The target is the DNA mismatch repair protein MutT from Streptomyces, or possibly one domain of it.

Target sequence: MSRPRIRVAAYVIRRREGAELLVFDHVGMADAGTQVPAGGVEPDEELSRAVLREVAEETGLLTAGVVRPVAVDERPHPRTRQPRTTTFFLLRAPEDTPDAWVHRVRGDGEDAGLTFACRFEALPLRRPLADAQDAWLGNLEL

Starting minibinder sequence: MLTKEEKEFIKKSKEFLKWLKEAYKQGKITEEVFELLLADFPRVKKLKHLNDFVETVKEYVEEENQ

Predicted complex (target, then binder):
Amino acid sequence: MSRPRIRVAAYVIRRREGAELLVFDHVGMADAGTQVPAGGVEPDEELSRAVLREVAEETGLLTAGVVRPVAVDERPHPRTRQPRTTTFFLLRAPEDTPDAWVHRVRGDGEDAGLTFACRFEALPLRRPLADAQDAWLGNLEL
Amino acid sequence: MLTKEEKEFIKKSKEFLKWLKEAYKQGKITEEVFELLLADFPRVKKLKHLNDFVETVKEYVEEENQ
Repeated sequence: MSRPRIRVAAYVIRRREGAELLVFDHVGMADAGTQVPAGGVEPDEELSRAVLREVAEETGLLTAGVVRPVAVDERPHPRTRQPRTTTFFLLRAPEDTPDAWVHRVRGDGEDAGLTFACRFEALPLRRPLADAQDAWLGNLEL
Repeated sequence: MLTKEEKEFIKKSKEFLKWLKEAYKQGKITEEVFELLLADFPRVKKLKHLNDFVETVKEYVEEENQ
């Protein structure tokens, strides 16, 4: 029996005049598309800890707080068809978080050594995110 | 009237943009990378954040051209 890969994803929201979403692009790999922080849960790791860890690793942002889960997405991987379950969380970032920055991913995960261009985008988004990551934005009560 | 910090921010912004355009002209970054960084750069508003942005971009370019 194939067990689904357990993943988390982060809707990191900053509020100024309106709600803004933390997104990033991979510097040097435009085909990867625009994404939110996301990744696999480690053994024995609570989901809320995992989502904070992924935000920190992929963007360097350490000051966001977890508010609540907002969706569970059970779509398999679009190419490999590997079963996966992704829990999307609402997080809040401080108003004084930088508007854009470049982050080099640390650690030993799948994205280690990559460079991401991070920014806050005003909601609603103009373009869809990769892997339909924008699918659950309507569940936010902003 | 500009503060000292604002003058330094403007000077460094102009220097970085010139450096980035030269890196693109020399083939050190692709057009897609150049356009991505140019789209994001105007969002950088404070001298500390500019310094961090410039440092990380220069590190990226160095590593891609080793």

All structures and outcomes here are computed, and none is measured by experiment.

We begin with E32S and L36F, both in the binder's second helix. This variant probably binds far less strongly than the starting design. Originally, Glu32 grazes the target's Ala30, while Leu36 rests against its Asp25, Val27 and Ala117. The variant has no reliable modelled placement, so we cannot trace new contacts or single out either mutation.

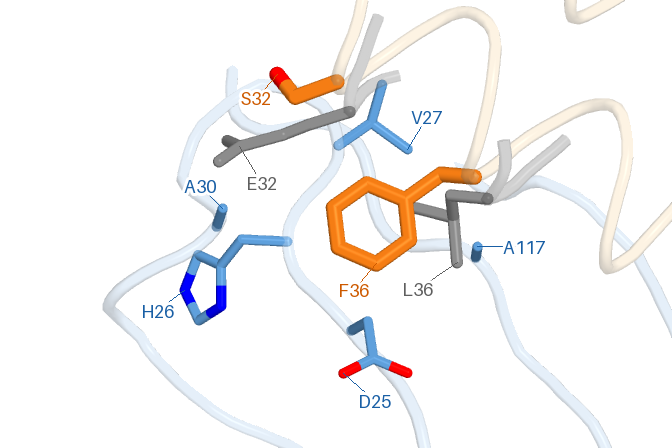
E32S and L36F near target Asp25, Val27, Ala30 and Ala117, with old side chains gray, new ones orange and target residues blue. Dashes in these pictures mark polar contacts in a single prediction; the text goes by what most predictions agree on, which may be fewer bonds.

Next comes H49Y, in the third helix, which is predicted to match the incumbent, our best design so far. Histidine and tyrosine both lie against the target's Pro98, and either flat ring plausibly suits a proline. We keep histidine.

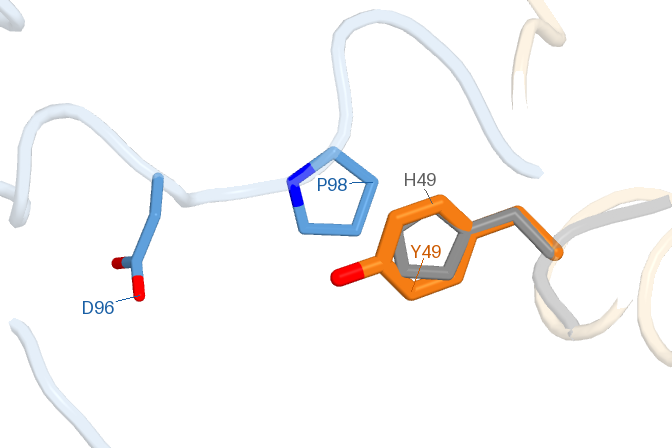
H49Y beside target Asp96 and Pro98.

With R43I in place, predicted binding falls sharply. Arg43, in the second helix, contacts the target's Asp99, Ala100 and Arg119. Despite that last residue's like charge, it also hydrogen-bonds to the Phe120 backbone and forms a salt bridge with Glu121. Isoleucine can supply neither polar interaction, which may be why no dependable complex emerges.

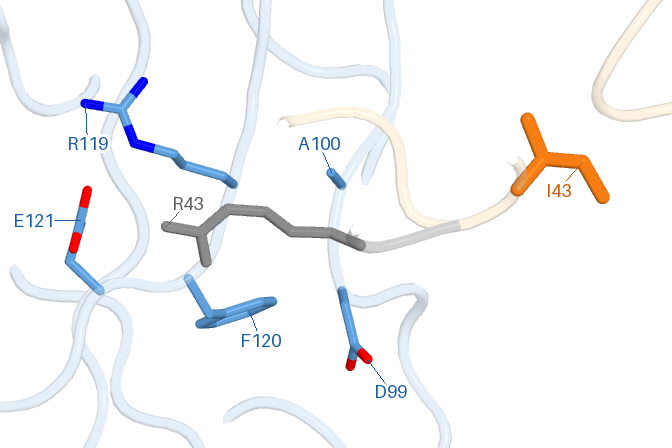
R43I, overlaid on the earlier pose, with target Asp99, Ala100, Arg119, Phe120 and Glu121.

The T56G variant's modelled grip is tighter than before. Threonine in the third helix presses on the target's Val102, whereas glycine hardly reaches it. Meanwhile, binder Glu32 gains hydrogen bonds to the backbone of target Met29 and Ala30, and binder Phe53 picks up Ala100. Glycine usually costs helix stability, but removing the side chain may let the binder settle closer. This becomes the incumbent.

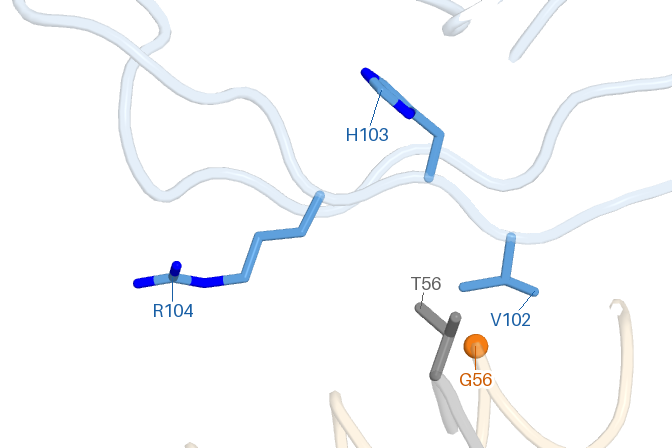
T56G opposite target Val102, His103 and Arg104.

Set against that design, F53L is expected to be a much weaker binder. Phe53 spans the target's Ala100, Trp101 and Val102, while leucine retains only Trp101. Binder Glu32 also loses its bond to Met29, and binder Glu59 its packing on Arg104. Leucine seems too small to cover this nonpolar patch.

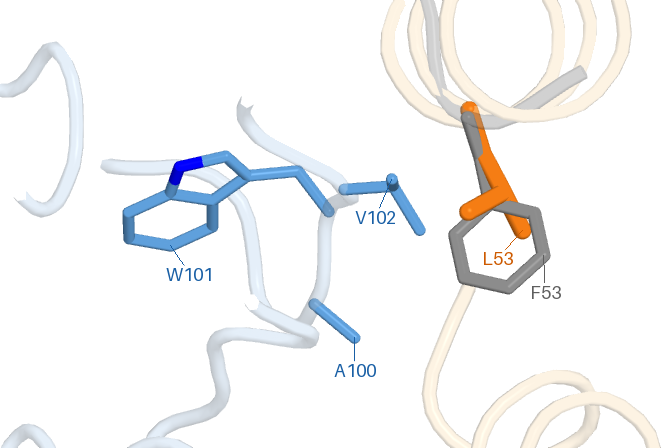
F53L against target Ala100, Trp101 and Val102.

Modelling K12E with L37F suggests better binding. Position 12, in the first helix, has no lasting target contact with either side chain. In the second helix, Leu37 only brushes the target's Val102, but phenylalanine reaches both Val27 and Val102, although binder Glu59 stops packing on Arg104. The ring bridging two valines is the likelier explanation, though it is not tested alone. Both mutations carry forward.

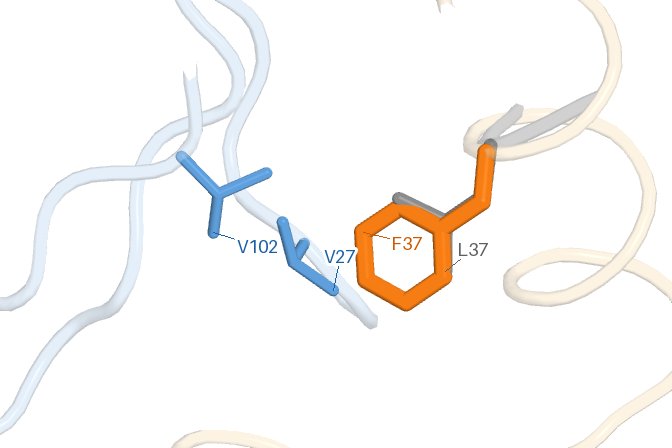
L37F with target Val27 and Val102.

The variant with V44I and G56F probably binds far less strongly. Loop residue 44 stays peripheral, skimming the target's Ala100 as valine and also Asp99 as isoleucine. Phe56 now sits on Val102, but binder Phe37 loses that valine and binder Glu63 stops packing on Arg104. Bulk at 56 may wedge the surfaces apart, though the pairing leaves this uncertain.

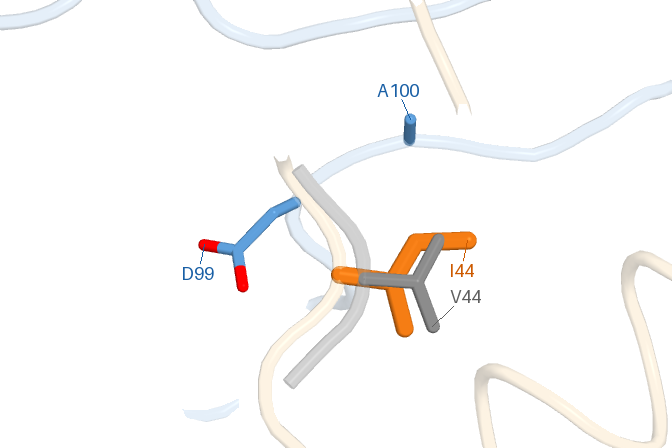
V44I near target Asp99 and Ala100.

Our next step combines D40P and E63A, and is predicted to underperform the incumbent badly. Asp40 lightly touches the target's Ala100 and residues 117 to 119, while proline packs only on Ala100. Ala63 gives up glutamate's salt bridge and packing with target Arg104. Binder Arg43 and Glu32 lose contacts too. Proline may distort the second helix, but the lost charge pair could also matter.

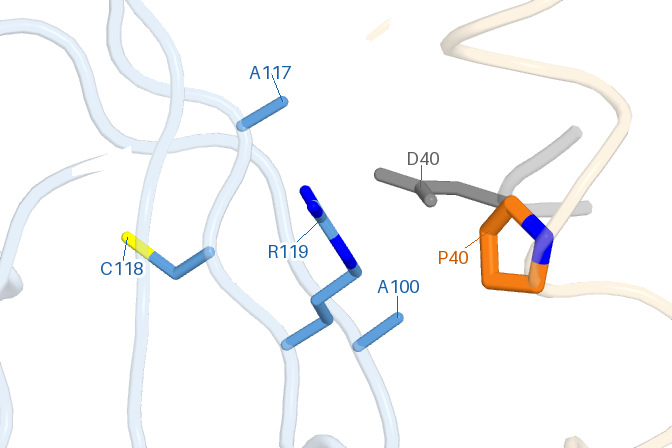
D40P near target Ala100, Ala117, Cys118 and Arg119.

With G56L and E59A in place, computed binding drops steeply. Leu56 leans on the target's Val102, and Ala59 forfeits glutamate's salt bridge to Arg106. As with Phe56, binder Phe37 comes off Val102 and Glu63 off Arg104. That repetition points to crowding at 56, without clearing E59A.

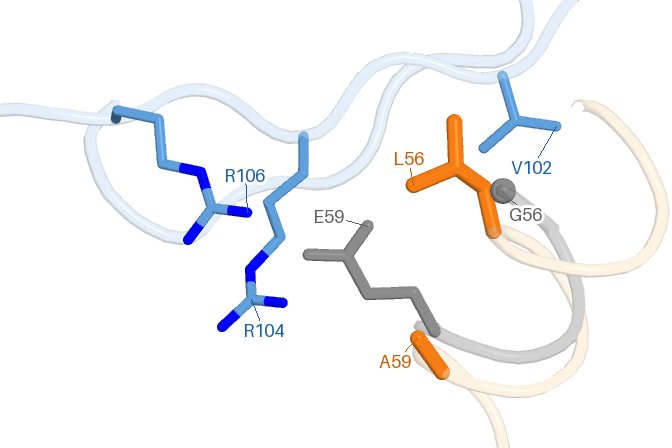
G56L and E59A facing target Val102, Arg104 and Arg106.

The predicted grip of R43W with V57I is far looser than before. Tryptophan lacks the charge that pairs Arg43 with target Glu121, while Val57, in the third helix, has only a glancing contact with Val102 to lose. The variant cannot be placed with confidence. Given R43I, losing arginine is the natural suspect.

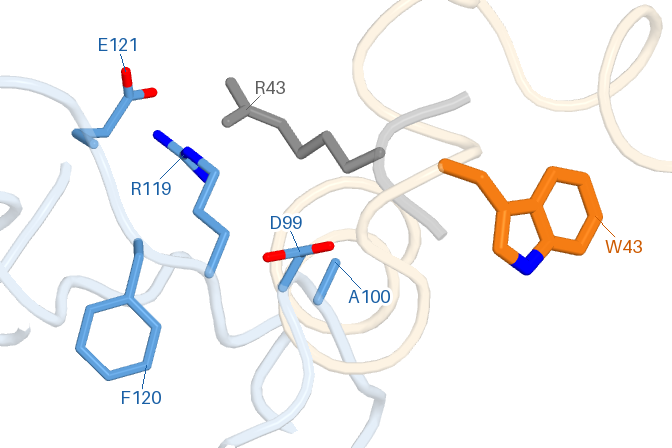
R43W, overlaid on the earlier pose, with target Asp99, Ala100, Arg119, Phe120 and Glu121.

Compared with the incumbent, the E32L and L36I variant is a much weaker binder in the model. Leu32 still meets the target's Ala30, but cannot make glutamate's hydrogen bonds to the Met29 and Ala30 backbone. Ile36, branched nearer its own backbone, trades leucine's seat on Asp25, Val27 and Ala117 for faint contact with His26 and Ala117. Either loss could contribute.

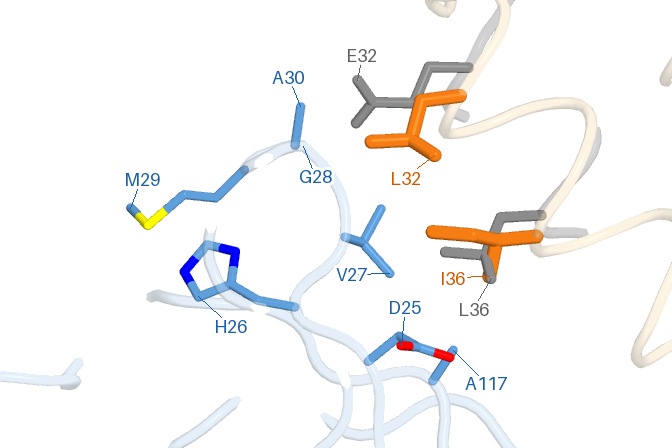
E32L and L36I along target residues Asp25 to Ala30 and Ala117.

The computation for N51I with D52Q, both in the third helix, suggests improved binding. Position 51 stays clear of the target before and after. Asp52 has no persistent contact either, and glutamine just reaches the target's Pro98 and Trp101. These contacts explain little, though shedding a negative charge near the target's acidic loop might help. This is our new incumbent.

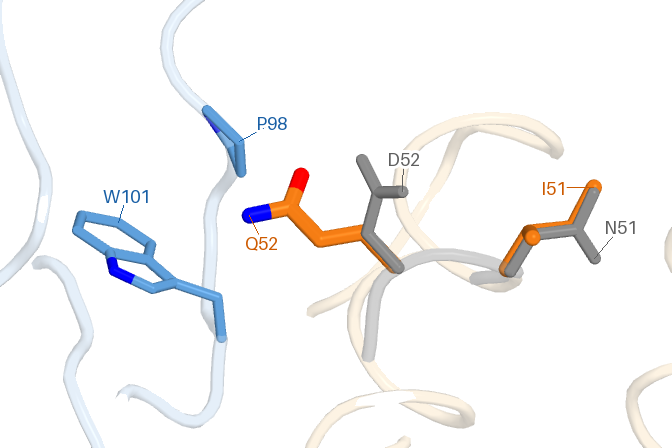
N51I and D52Q near target Pro98 and Trp101.

The variant carrying F53Y and Y60R probably binds much less strongly. Tyr53 keeps phenylalanine's three target partners. Arg60, like the tyrosine it replaces, contacts target Val27 and Thr115, and it adds a hydrogen bond to Thr115. Binder Asp40 loses Ala100, but that hardly accounts for the drop. Burying a hydroxyl or a charge against nonpolar surface may be costly.

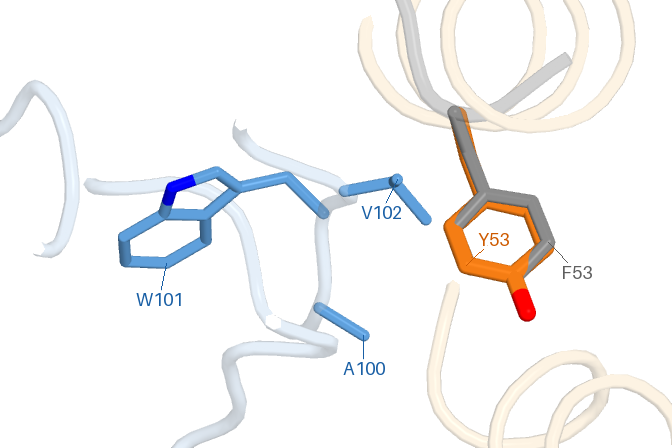
F53Y against target Ala100, Trp101 and Val102.

Paired instead with E63I, F53Y is predicted to fall far short of the incumbent. Phe53 covers the target's Ala100 to Val102 and Glu63 lies against Arg104, but their replacements yield no trustworthy arrangement. The shared tyrosine casts suspicion on its hydroxyl, though neither step isolates it.

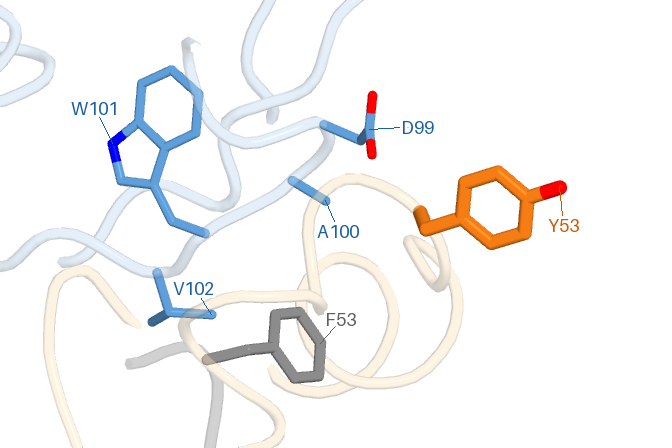
F53Y, overlaid on the earlier pose, with target residues Asp99 to Val102.

With L36F and H49Y in place, expected binding falls a long way. Tyr49 extends histidine's contact with target Pro98 to Thr97 and Asp96, hydrogen-bonding to the latter. Phe36 keeps Asp25 and Ala117 but loses Val27, while binder Glu32 and Phe37 also shed contacts. Since H49Y alone was neutral earlier, an oversized Phe36 is the likelier cause.

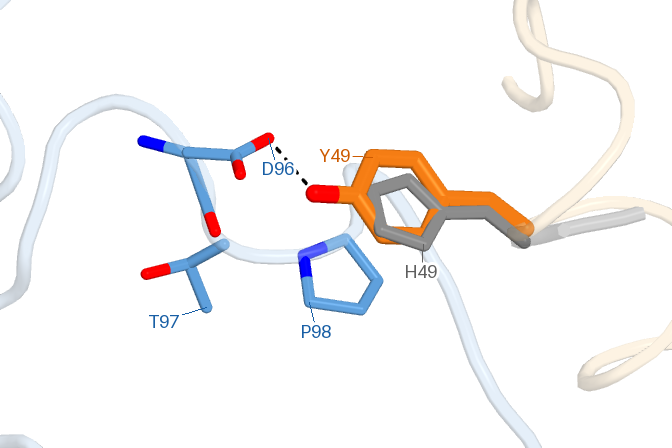
H49Y beside target Asp96, Thr97 and Pro98.

The G56S variant's modelled hold is looser than before. Where glycine scarcely meets the target's Val102, serine packs on it and hydrogen-bonds to its backbone. Those additions do not explain the decline, but threonine, phenylalanine and leucine fit the same idea: even a small side chain here may obstruct close approach.

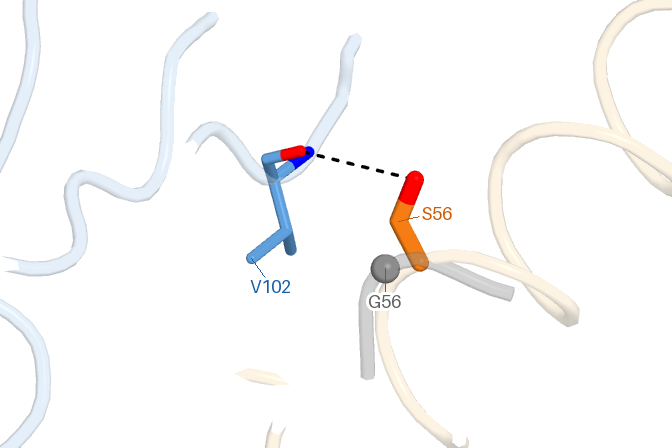
G56S beside target Val102.

The best design overall carries K12E, L37F, N51I, D52Q and T56G. It has a confidently modelled interface and is predicted to bind far better than the start.

Final sequence: MLTKEEKEFIKESKEFLKWLKEAYKQGKITEEVFELFLADFPRVKKLKHLIQFVEGVKEYVEEENQ

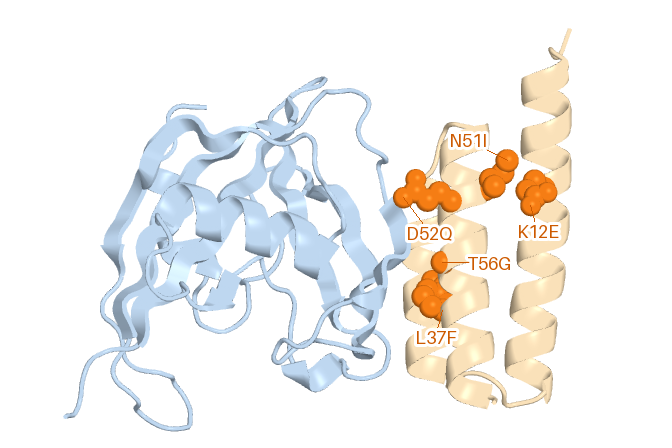
The final complex, with the target pale blue, the binder pale orange and side chains that differ from the start as orange spheres.

So what does this target want? The predictions favor nonpolar cover from the binder's second and third helices: Val33, Leu36, Phe37 and Tyr60 around target Val27, and Phe37 and Phe53 around Val102, with glycine leaving room at 56. Binder position 49 accepts histidine or tyrosine against Pro98.

Around that core, they favor binder Arg43 pairing with target Glu121 and the Phe120 backbone. With less certainty, they also favor Glu32 bonding to the Met29 and Ala30 backbone, and Glu59 and Glu63 facing Arg106 and Arg104. They argue against replacing Arg43, shrinking Phe53 or filling position 56. From paired mutations only, they also discourage phenylalanine or isoleucine at 36, proline at 40, tyrosine at 53 and arginine at 60.